The target is the BRCT domain of DNA ligase from Fusobacterium nucleatum subsp. nucleatum.

Its sequence is: NVNPNFVGKNFLFTGTLKHFTREQIKEEIEKLGGKNLSSVSKNLDYLIVGEKAGSKLKKAQEIPTIKILTEEEFIELKDKFD

The starting nanobody, numbered sequentially along its chain, is: EVQLVESGGGLVQPGGSLRLSCAASGGTISRYLMGWFRQAPGKEREFVAAILVRLSVTAYADSVKGRFTISADNSKNTAYLQMNSLKPEDTAVYYCAKKSLGGSTDWGQGTLVTVSS

Structure prediction before any mutation:
Amino acid sequence: NVNPNFVGKNFLFTGTLKHFTREQIKEEIEKLGGKNLSSVSKNLDYLIVGEKAGSKLKKAQEIPTIKILTEEEFIELKDKFD
Amino acid sequence: EVQLVESGGGLVQPGGSLRLSCAASGGTISRYLMGWFRQAPGKEREFVAAILVRLSVTAYADSVKGRFTISADNSKNTAYLQMNSLKPEDTAVYYCAKKSLGGSTDWGQGTLVTVSS
């Protein structure tokens, strides 16, 4: 189930997620071959955004290389229409 | 109502290339996950490729990685599957799919790809 688009990519999540606990989303990211970061930086590839996201979202918006996914977009892409 | 029409299938020799198109009507693709699936005779439908159109983020089945490329052109409201280095095992009916985030999947009618000497 490793997704080549996510292998070796750096992830962070922020805000309140509807479908994952904090531990569940970290585990899902690792199953996909990704890495969990603790902060926003130029090294971050994807930020997954839940509800009521705060300063991490604002910081990520200032870094154009970061792709900002909603939780739903992340789920649909990882499940491959599943 | 969004309708999906696939085209571009046909007969091709091993090692050849085809480009499939999936034209959407009745709505824009820009906010959706678009994808391709295939079904060979006697087998279940299997995932081939997907693109989150808004961000051009793609995913591929391992069996096609490096040979197939999914893309989308918002101005033509069309998703594409470029298939290179085709093998007999790629023979299948290829279906375009559109998925509303958190919703149901809409399917096209399919286009046949046959890879044979």
């Amino acid at each position: 189930n490793v997704n080549p688009n996510f292998v070796g990519k750096n992830f962070l999540f922020t805000g309140t997620l509807k479908h994952f606990t904090r531990e569940q989303i970290k585990e899902e990211i690792e199953k996909l071959g990704g890495k969990n970061l603790s902060s926003v930086s130029k090294n971050l590839d994807y930020l997954i955004v839940g509800e009521k996201a705060g300063s991490k979202l604002k910081k990520a918006q200032e870094i154009p290389t970061i792709k900002i996914l909603t939780e739903e977009e992340f789920i649909e892409l990882k499940d491959k229409f599943d | 109502e969004v309708q999906l029409v696939e085209s571009g299938g046909g007969l091709v020799q091993p090692g050849g290339s085809l480009r499939l198109s999936c034209a959407a009507s009745g709505g824009t693709i820009s906010r959706y996950l678009m994808g391709w699936f295939r079904q060979a005779p006697g087998k279940e439908r299997e995932f081939v490729a997907a693109i989150l159109v808004r961000l051009s983020v793609t995913a591929y089945a391992d069996s096609v990685k490096g040979r197939f490329t999914i893309s989308a052109d918002n101005s033509k409201n069309t998703a594409y599957l470029q298939m290179n280095s085709l093998k007999p095992e790629d023979t299948a009916v290829y279906y375009c799919a559109k998925k509303s985030l958190g919703g149901s999947t809409d399917w096209g009618q399919g286009t046949l790809v046959t890879v044979s000497s």

Every structure here, and every gain or loss in binding, is a computational estimate rather than a measurement.

We begin in the binder's CDR1, with Leu33→His and Gly35→Arg. Leu33 rests against the target's Glu76 and Phe81, while Gly35 only grazes Phe81. With these mutations, the binder should bind far less avidly than our baseline, the starting design. No reliable pose emerges. Arginine probably needs room that glycine's site lacks, and histidine is a more polar neighbor for Phe81, so we keep the baseline.

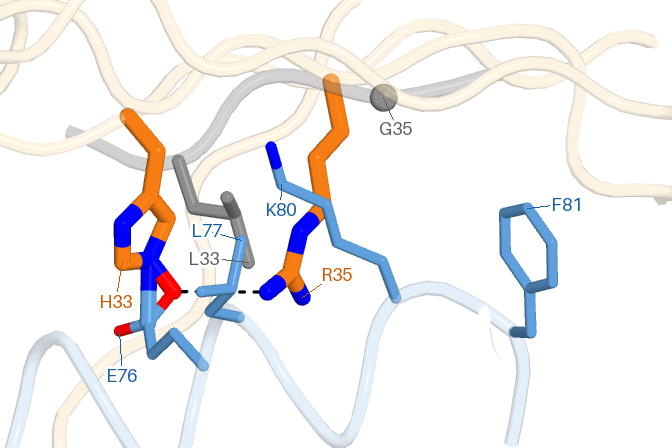
Leu33→His and Gly35→Arg near target Glu76 and Phe81, with old side chains gray, new ones orange and target residues blue. Here and below, any dashes link polar atoms that lie close in one sampled model; the discussion ignores those that don't recur across predictions.

Round two combines Leu33→Phe with Lys99→Arg and Thr105→Asp in CDR3. All three original residues touch the target's Phe81, and Lys99 also forms a salt bridge with its Glu76. For this combination, predicted binding is much lower. The complex is too uncertain to interpret. We have altered several neighbors of one aromatic ring at once, and cannot say which matters.

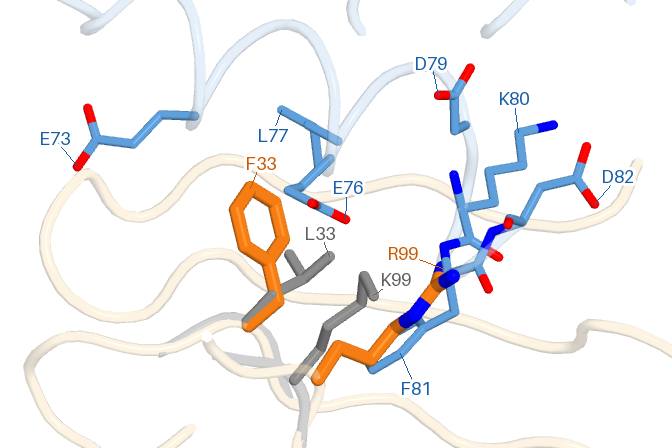
Lys99→Arg and Leu33→Phe, overlaid on the baseline pose near target Glu76 and Phe81.

Now we pair Thr105→Asp with Val57→Ile in CDR2. Thr105 lies against target Phe81, and Val57 against target Tyr46, Lys67 and Leu77. Swapped into the baseline, the pair greatly boosts predicted binding, and we carry both forward.

The pose shifts. Ile57 meets the target's Pro4 and Lys67. Asp105 keeps Phe81 and hydrogen-bonds with the target's terminal Asp82, despite their like charges. The binder's Arg45 and Leu33 gain hydrogen bonds too, while its Lys99 loses the salt bridge. The new bonds may outweigh that loss, but neither mutation can claim the credit alone.

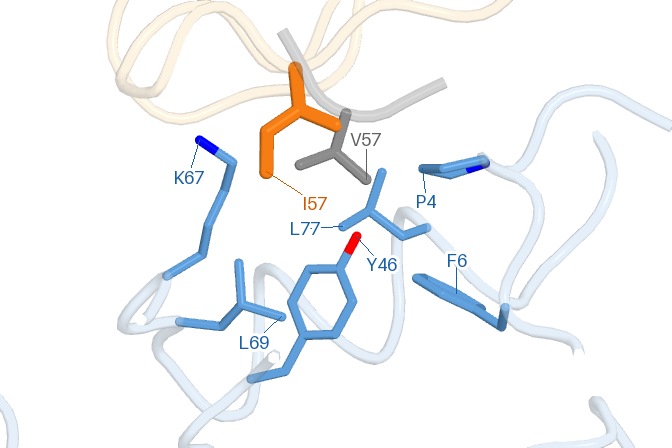
Val57→Ile beside target Pro4, Tyr46, Lys67 and Leu77.

Next come Leu55→Gln, Lys99→Arg and Asp105→Tyr. In CDR2, Leu55 only brushes the target. Lys99 lies along target Glu76, Asp79 and Phe81 and hydrogen-bonds to the Lys80 backbone, while Asp105 holds Asp82. The mutated binder is predicted to bind far less readily. It has no dependable pose, and we drop it. Two larger side chains may crowd the end of the target chain.

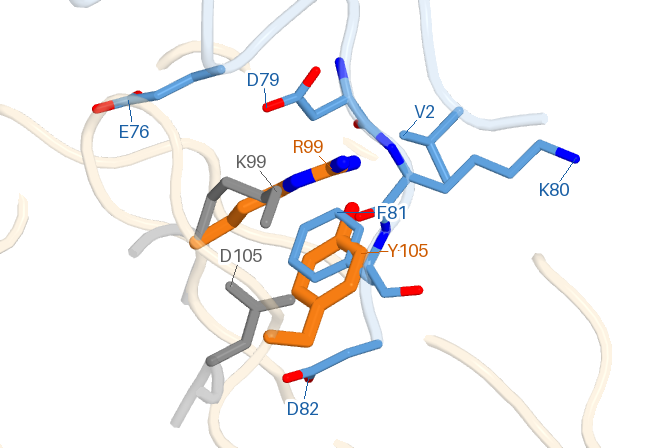
Lys99→Arg and Asp105→Tyr, overlaid on the baseline pose near target Phe81 and Asp82.

Round five brings Leu33→Phe, Thr58→Met and Leu101→Pro. Leu33 touches target Glu76, Leu77 and Phe81. Thr58, in CDR2, has no lasting contact, and Leu101, in CDR3, lies on target Glu72, Ile75 and Glu76. This variant's affinity is estimated to be higher than the baseline's, so all three mutations stay.

The pose moves again. Phe33 spans the target's Glu73, Glu76, Leu77 and Phe81, plausibly because a broad ring covers this helix surface well. The backbone of Met58 hydrogen-bonds to target Asn3 and Asn5, and Pro101 touches Glu72 and Glu76. The binder's Phe47 and Ala50 also settle against Phe81. Phe33 and Asp105 were both in round two, so suspicion there now falls on Arg99, although the background differs.

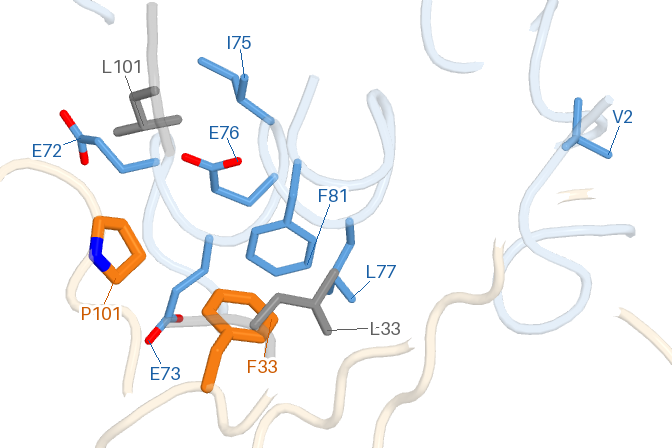
Leu33→Phe and Leu101→Pro beside target Glu72, Glu73, Glu76, Leu77 and Phe81.

Then we take Ile57→Trp alone. Ile57 now sits against the target's Asn5 and Leu77. The predicted outcome for target engagement is a large loss, and no convincing complex forms. This time we can assign the effect to one position: a site that accommodates valine and isoleucine probably has too little room for an indole ring. Isoleucine stays.

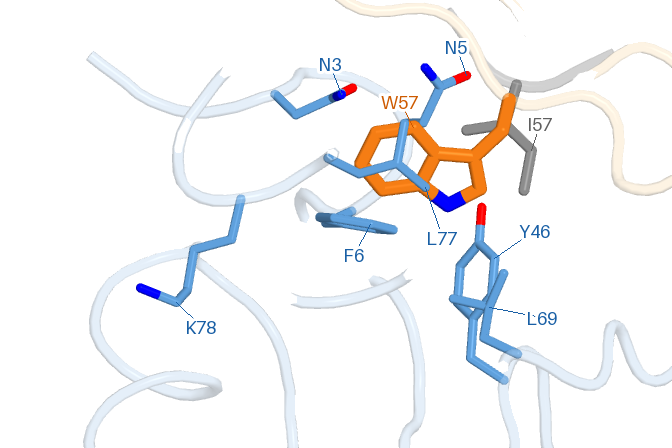
Ile57→Trp, overlaid on the baseline pose near target Asn5, Tyr46 and Leu77.

Staying in CDR2, consider Leu52→Lys with Leu55→Tyr. Leu52 leans on target Glu73, and Leu55 on target Lys67. This binder should bind much less avidly than the baseline, and its placement is unresolved. A lysine near a glutamate sounds attractive, but leucine may be supplying a close nonpolar fit that a charged chain cannot. The bulkier tyrosine could equally be responsible.

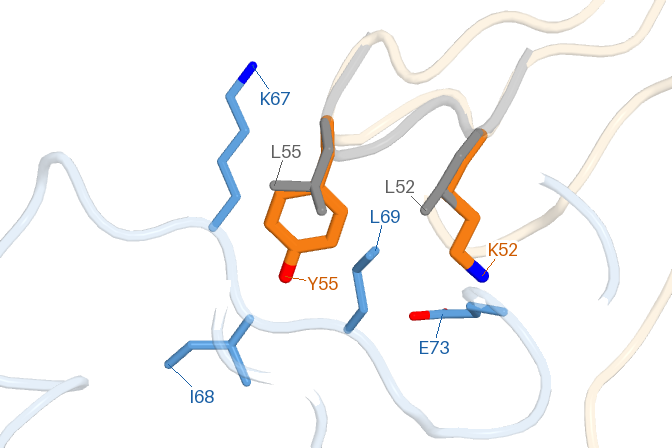
Leu52→Lys and Leu55→Tyr, overlaid on the baseline pose near target Lys67 and Glu73.

Round eight turns to CDR3, with Lys99→Phe and Pro101→Asn. Lys99 contacts target Phe81, and Pro101 contacts target Glu72 and Glu76. For this pair, computed binding is far lower.

Phe99 does reach Lys80 and Phe81, but Asn101 hardly meets the glutamates. Elsewhere, the binder's Phe47 and Asp62 lose their hold on target Lys80, and its Met58 loses the bond to Asn3. A new aromatic contact seems to be poor compensation for disturbing the rest of the interface.

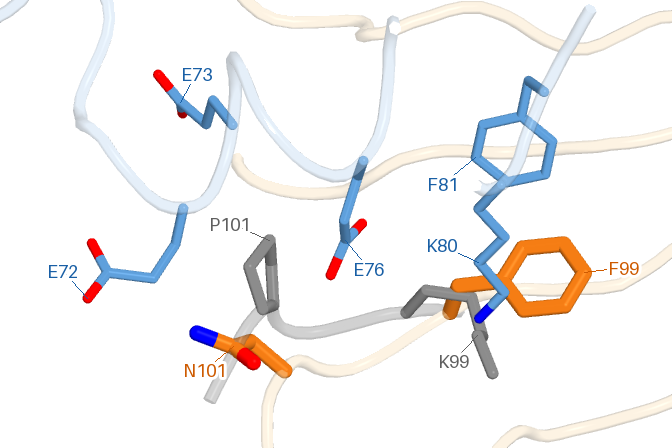
Lys99→Phe and Pro101→Asn beside target Glu72, Glu76, Lys80 and Phe81.

From the same baseline we try Phe33→Ile, Lys99→Glu and Pro101→Leu. Phe33 covers the target from Glu73 to Phe81, Lys99 touches Phe81, and Pro101 meets Glu72 and Glu76. Together these mutations are predicted to impair binding severely, leaving no trustworthy pose. Isoleucine offers less surface than the ring, and Glu99 brings negative charge toward an acidic helix. Either could contribute.

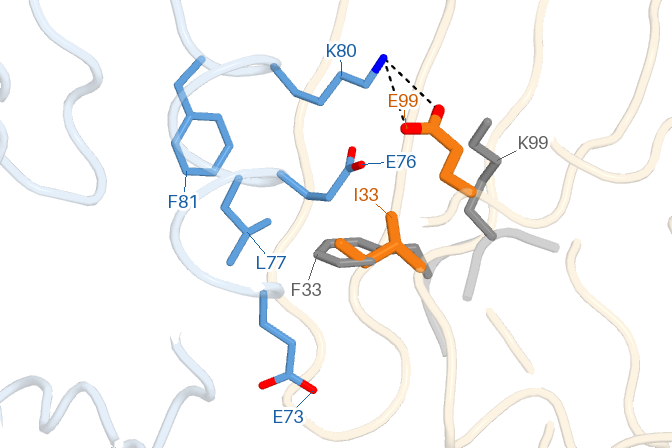
Phe33→Ile and Lys99→Glu near target Glu73, Glu76, Leu77 and Phe81.

Now take Arg54→His and Lys99→Arg. In CDR2, Arg54 forms a salt bridge with target Glu73 and a hydrogen bond to the backbone of target Ile68, while Lys99 rests on Phe81. The binder is now expected to bind far less readily, and we get no settled complex. Histidine is shorter and mostly neutral, so it is unlikely to make both of arginine's links. Arg99, though, remains a suspect too.

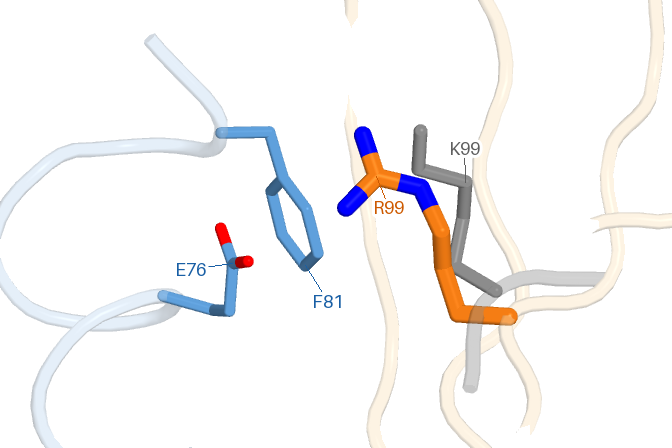
Lys99→Arg, overlaid on the baseline pose near target Glu76 and Phe81.

Round eleven makes three CDR2 mutations: Ala50→Met, Leu52→Lys and Arg54→Tyr. Ala50 touches target Phe81, Leu52 touches Glu73, and Arg54 links Glu73 with Ile68. The variant's estimated affinity falls far below the baseline's. Without a credible pose we can only infer causes. Tyrosine cannot form the salt bridge, and methionine may overfill the space beside Phe81.

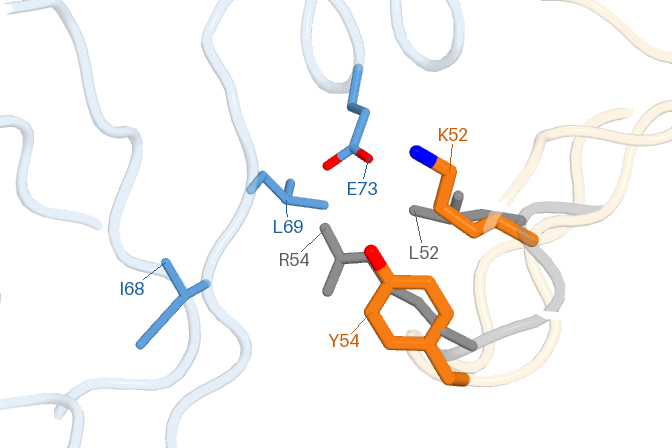
Leu52→Lys and Arg54→Tyr, overlaid on the baseline pose near target Ile68, Leu69 and Glu73.

Next we combine Leu55→Ile, at the contact with target Lys67, and Pro101→Glu, at the contact with target Glu72 and Glu76. The computed outcome for engagement is a large loss.

Ile55 actually gains a backbone hydrogen bond to Lys67 and packs against Leu69. But Glu101 scarcely reaches Glu72, and the binder's Asp62 loses its salt bridge to target Lys80. Repulsion between glutamates is plausible, as is the loss of proline's constraint on the loop. We keep neither mutation.

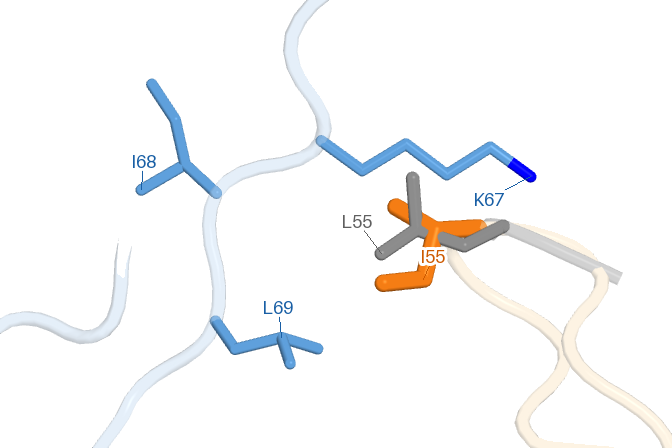
Leu55→Ile beside target Lys67, Ile68 and Leu69.

Leu55→Ile returns, this time with Ile57→Gln. Leu55 contacts target Lys67, and Ile57 contacts target Asn5 and Leu77. This binder should bind far less avidly than the baseline, and no clear pose is found. A polar amide is probably a poor partner for Leu77. Still, Ile55 has now appeared in two unfavorable variants, so we cannot clear it.

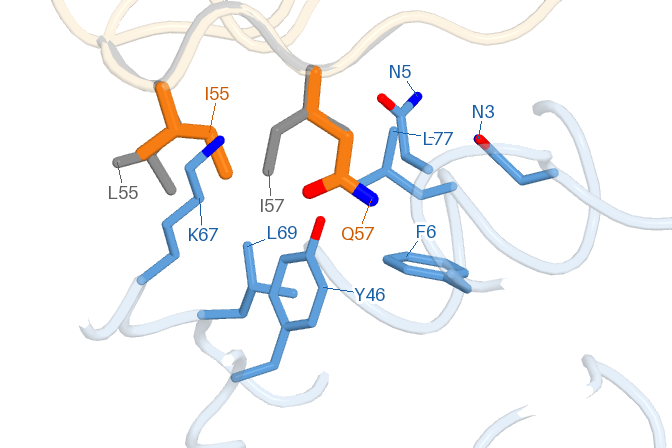
Leu55→Ile and Ile57→Gln, overlaid on the baseline pose near target Asn5, Lys67 and Leu77.

Round fourteen introduces Phe33→Asn, Leu52→Arg and Ile57→Trp. Between them, the original hydrophobic residues cover the target's Asn5, Glu73, Glu76, Leu77 and Phe81. For this set, predicted binding is much lower, with no reliable arrangement of the chains. Trp57 was already damaging alone, so we learn little about its companions.

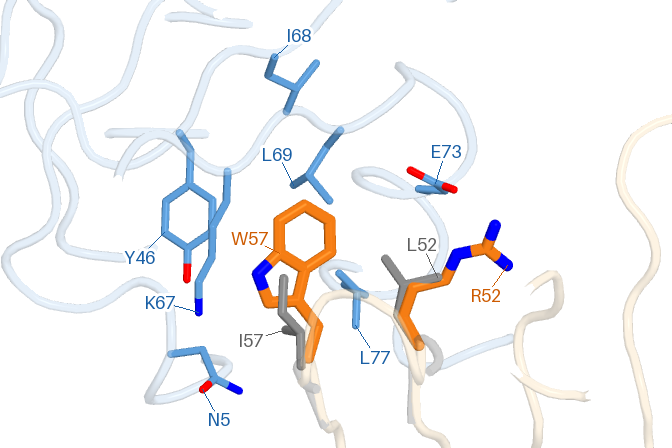
Leu52→Arg and Ile57→Trp, overlaid on the baseline pose near target Asn5, Glu73 and Leu77.

Now consider Met58→Gln by itself. Met58 hydrogen-bonds through its backbone to the target's Asn3 and Asn5. Swapped into the baseline, glutamine boosts predicted binding, and we adopt it. The same backbone bonds remain, so the contacts do not explain the gain. Perhaps a polar side chain is more comfortable at this edge of the interface.

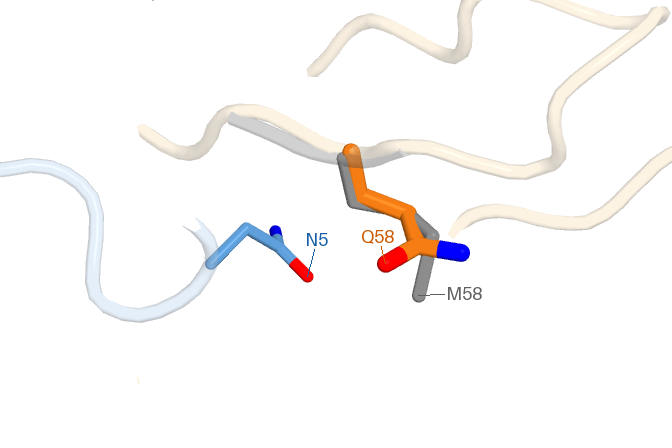
Met58→Gln beside target Asn5.

On that baseline we test Leu52→Tyr and Pro101→Ile. Leu52 touches target Glu73, and Pro101 now touches just Glu72. The resulting binder is predicted to bind much less readily, and its pose is uncertain. Tyrosine may be too bulky against the helix, and replacing proline may loosen CDR3. We leave both out.

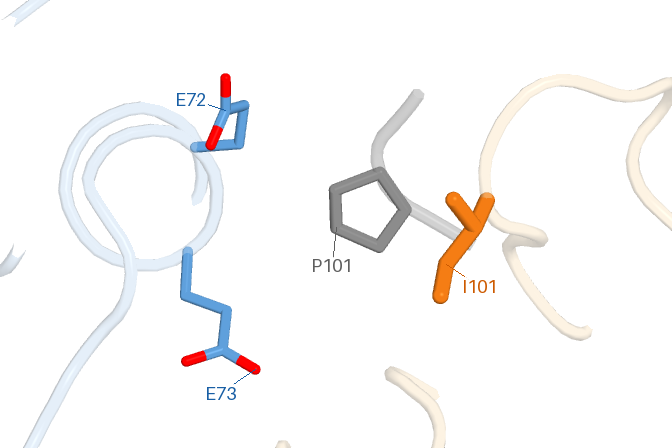
Pro101→Ile, overlaid on the baseline pose near target Glu72 and Glu73.

Round seventeen combines Ser56→Asp, Lys99→Arg and Pro101→Lys. Ser56, in CDR2, has no persistent target contact, while Lys99 meets target Phe81 and Pro101 meets Glu72. The variant's affinity is estimated to be far lower than the baseline's.

Yet Arg99 keeps Phe81 and makes a salt bridge with Glu76, and the binder's Leu55 gains contacts. Asp56 only skims target Lys67, and Lys101 finds no stable partner. These contacts hardly explain so large a drop, but they suggest that matching charges is not enough.

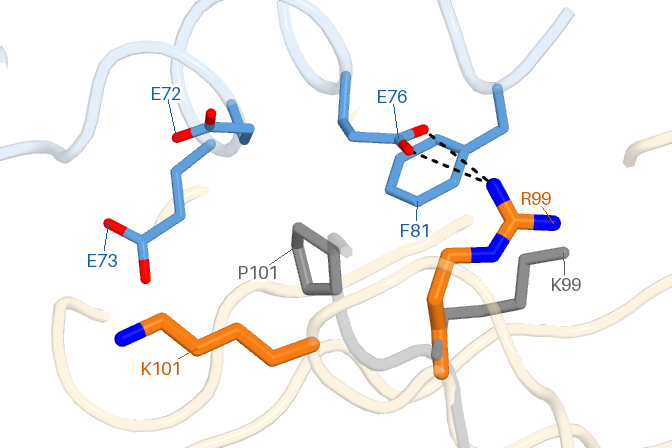
Lys99→Arg and Pro101→Lys beside target Glu72, Glu76 and Phe81.

We turn to Phe33→Ile with Leu52→Tyr. Phe33 lies across target Glu73, Glu76, Leu77 and Phe81, and Leu52 shares the Glu73 contact. The predicted outcome for engagement is a large loss, without a dependable complex. Adding a ring at 52 apparently does not make up for removing one at 33, though we cannot separate the effects.

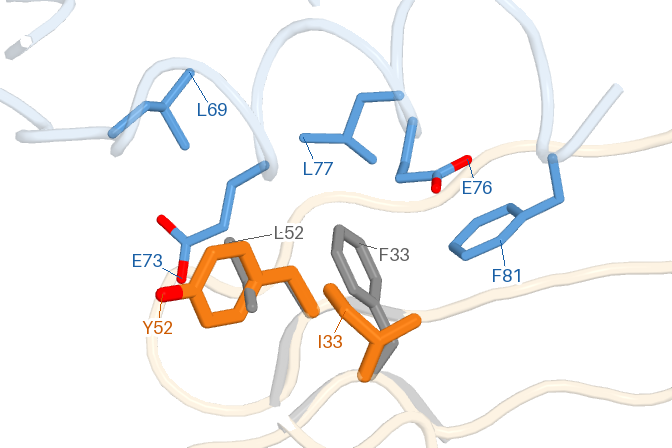
Phe33→Ile and Leu52→Tyr, overlaid on the baseline pose near target Glu73, Leu77 and Phe81.

The best design, then, is the one from round fifteen. It carries Leu33→Phe, Val57→Ile, Thr58→Gln, Leu101→Pro and Thr105→Asp. It has a confidently modelled interface and is predicted to bind far better than the starting nanobody.

Its sequence is: EVQLVESGGGLVQPGGSLRLSCAASGGTISRYFMGWFRQAPGKEREFVAAILVRLSIQAYADSVKGRFTISADNSKNTAYLQMNSLKPEDTAVYYCAKKSPGGSDDWGQGTLVTVSS

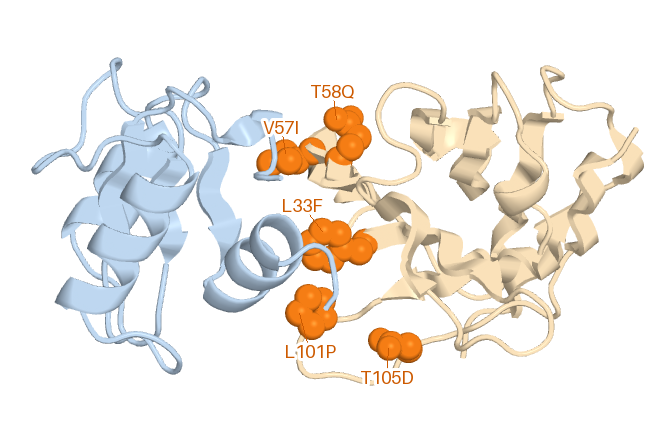
The final complex, with the target pale blue, the binder pale orange and the side chains that differ from the start as orange spheres.

So what does this target want? The predictions favor nonpolar cover for its Phe81 and the adjoining helix. On the binder, that means an aromatic ring at 33, supported by Phe47, a small Ala50 and Lys99, with leucine at 52 and proline at 101 against the helix's glutamates. At 57 they favor a medium-sized, branched hydrophobe near target Leu77, with Leu55 nearby against target Lys67.

Around that packing, they favor a few well-placed polar links. The binder's Arg54 joins target Glu73 and Ile68, its Asp62 pairs with target Lys80, and the backbone at 58 holds target Asn3 and Asn5, with glutamine preferred to methionine. Asp105 arrives with the largest gain, but has no established contact in the final interface.

The clearest thing to avoid is tryptophan at 57. The predictions also disfavor charged or aromatic residues at 52, replacements for Arg54, Leu55 or Lys99, and giving up Phe33 or Pro101, although those warnings all come from combined mutations. Above all, they favor preserving the close fit over adding charges simply because the target offers opposite ones.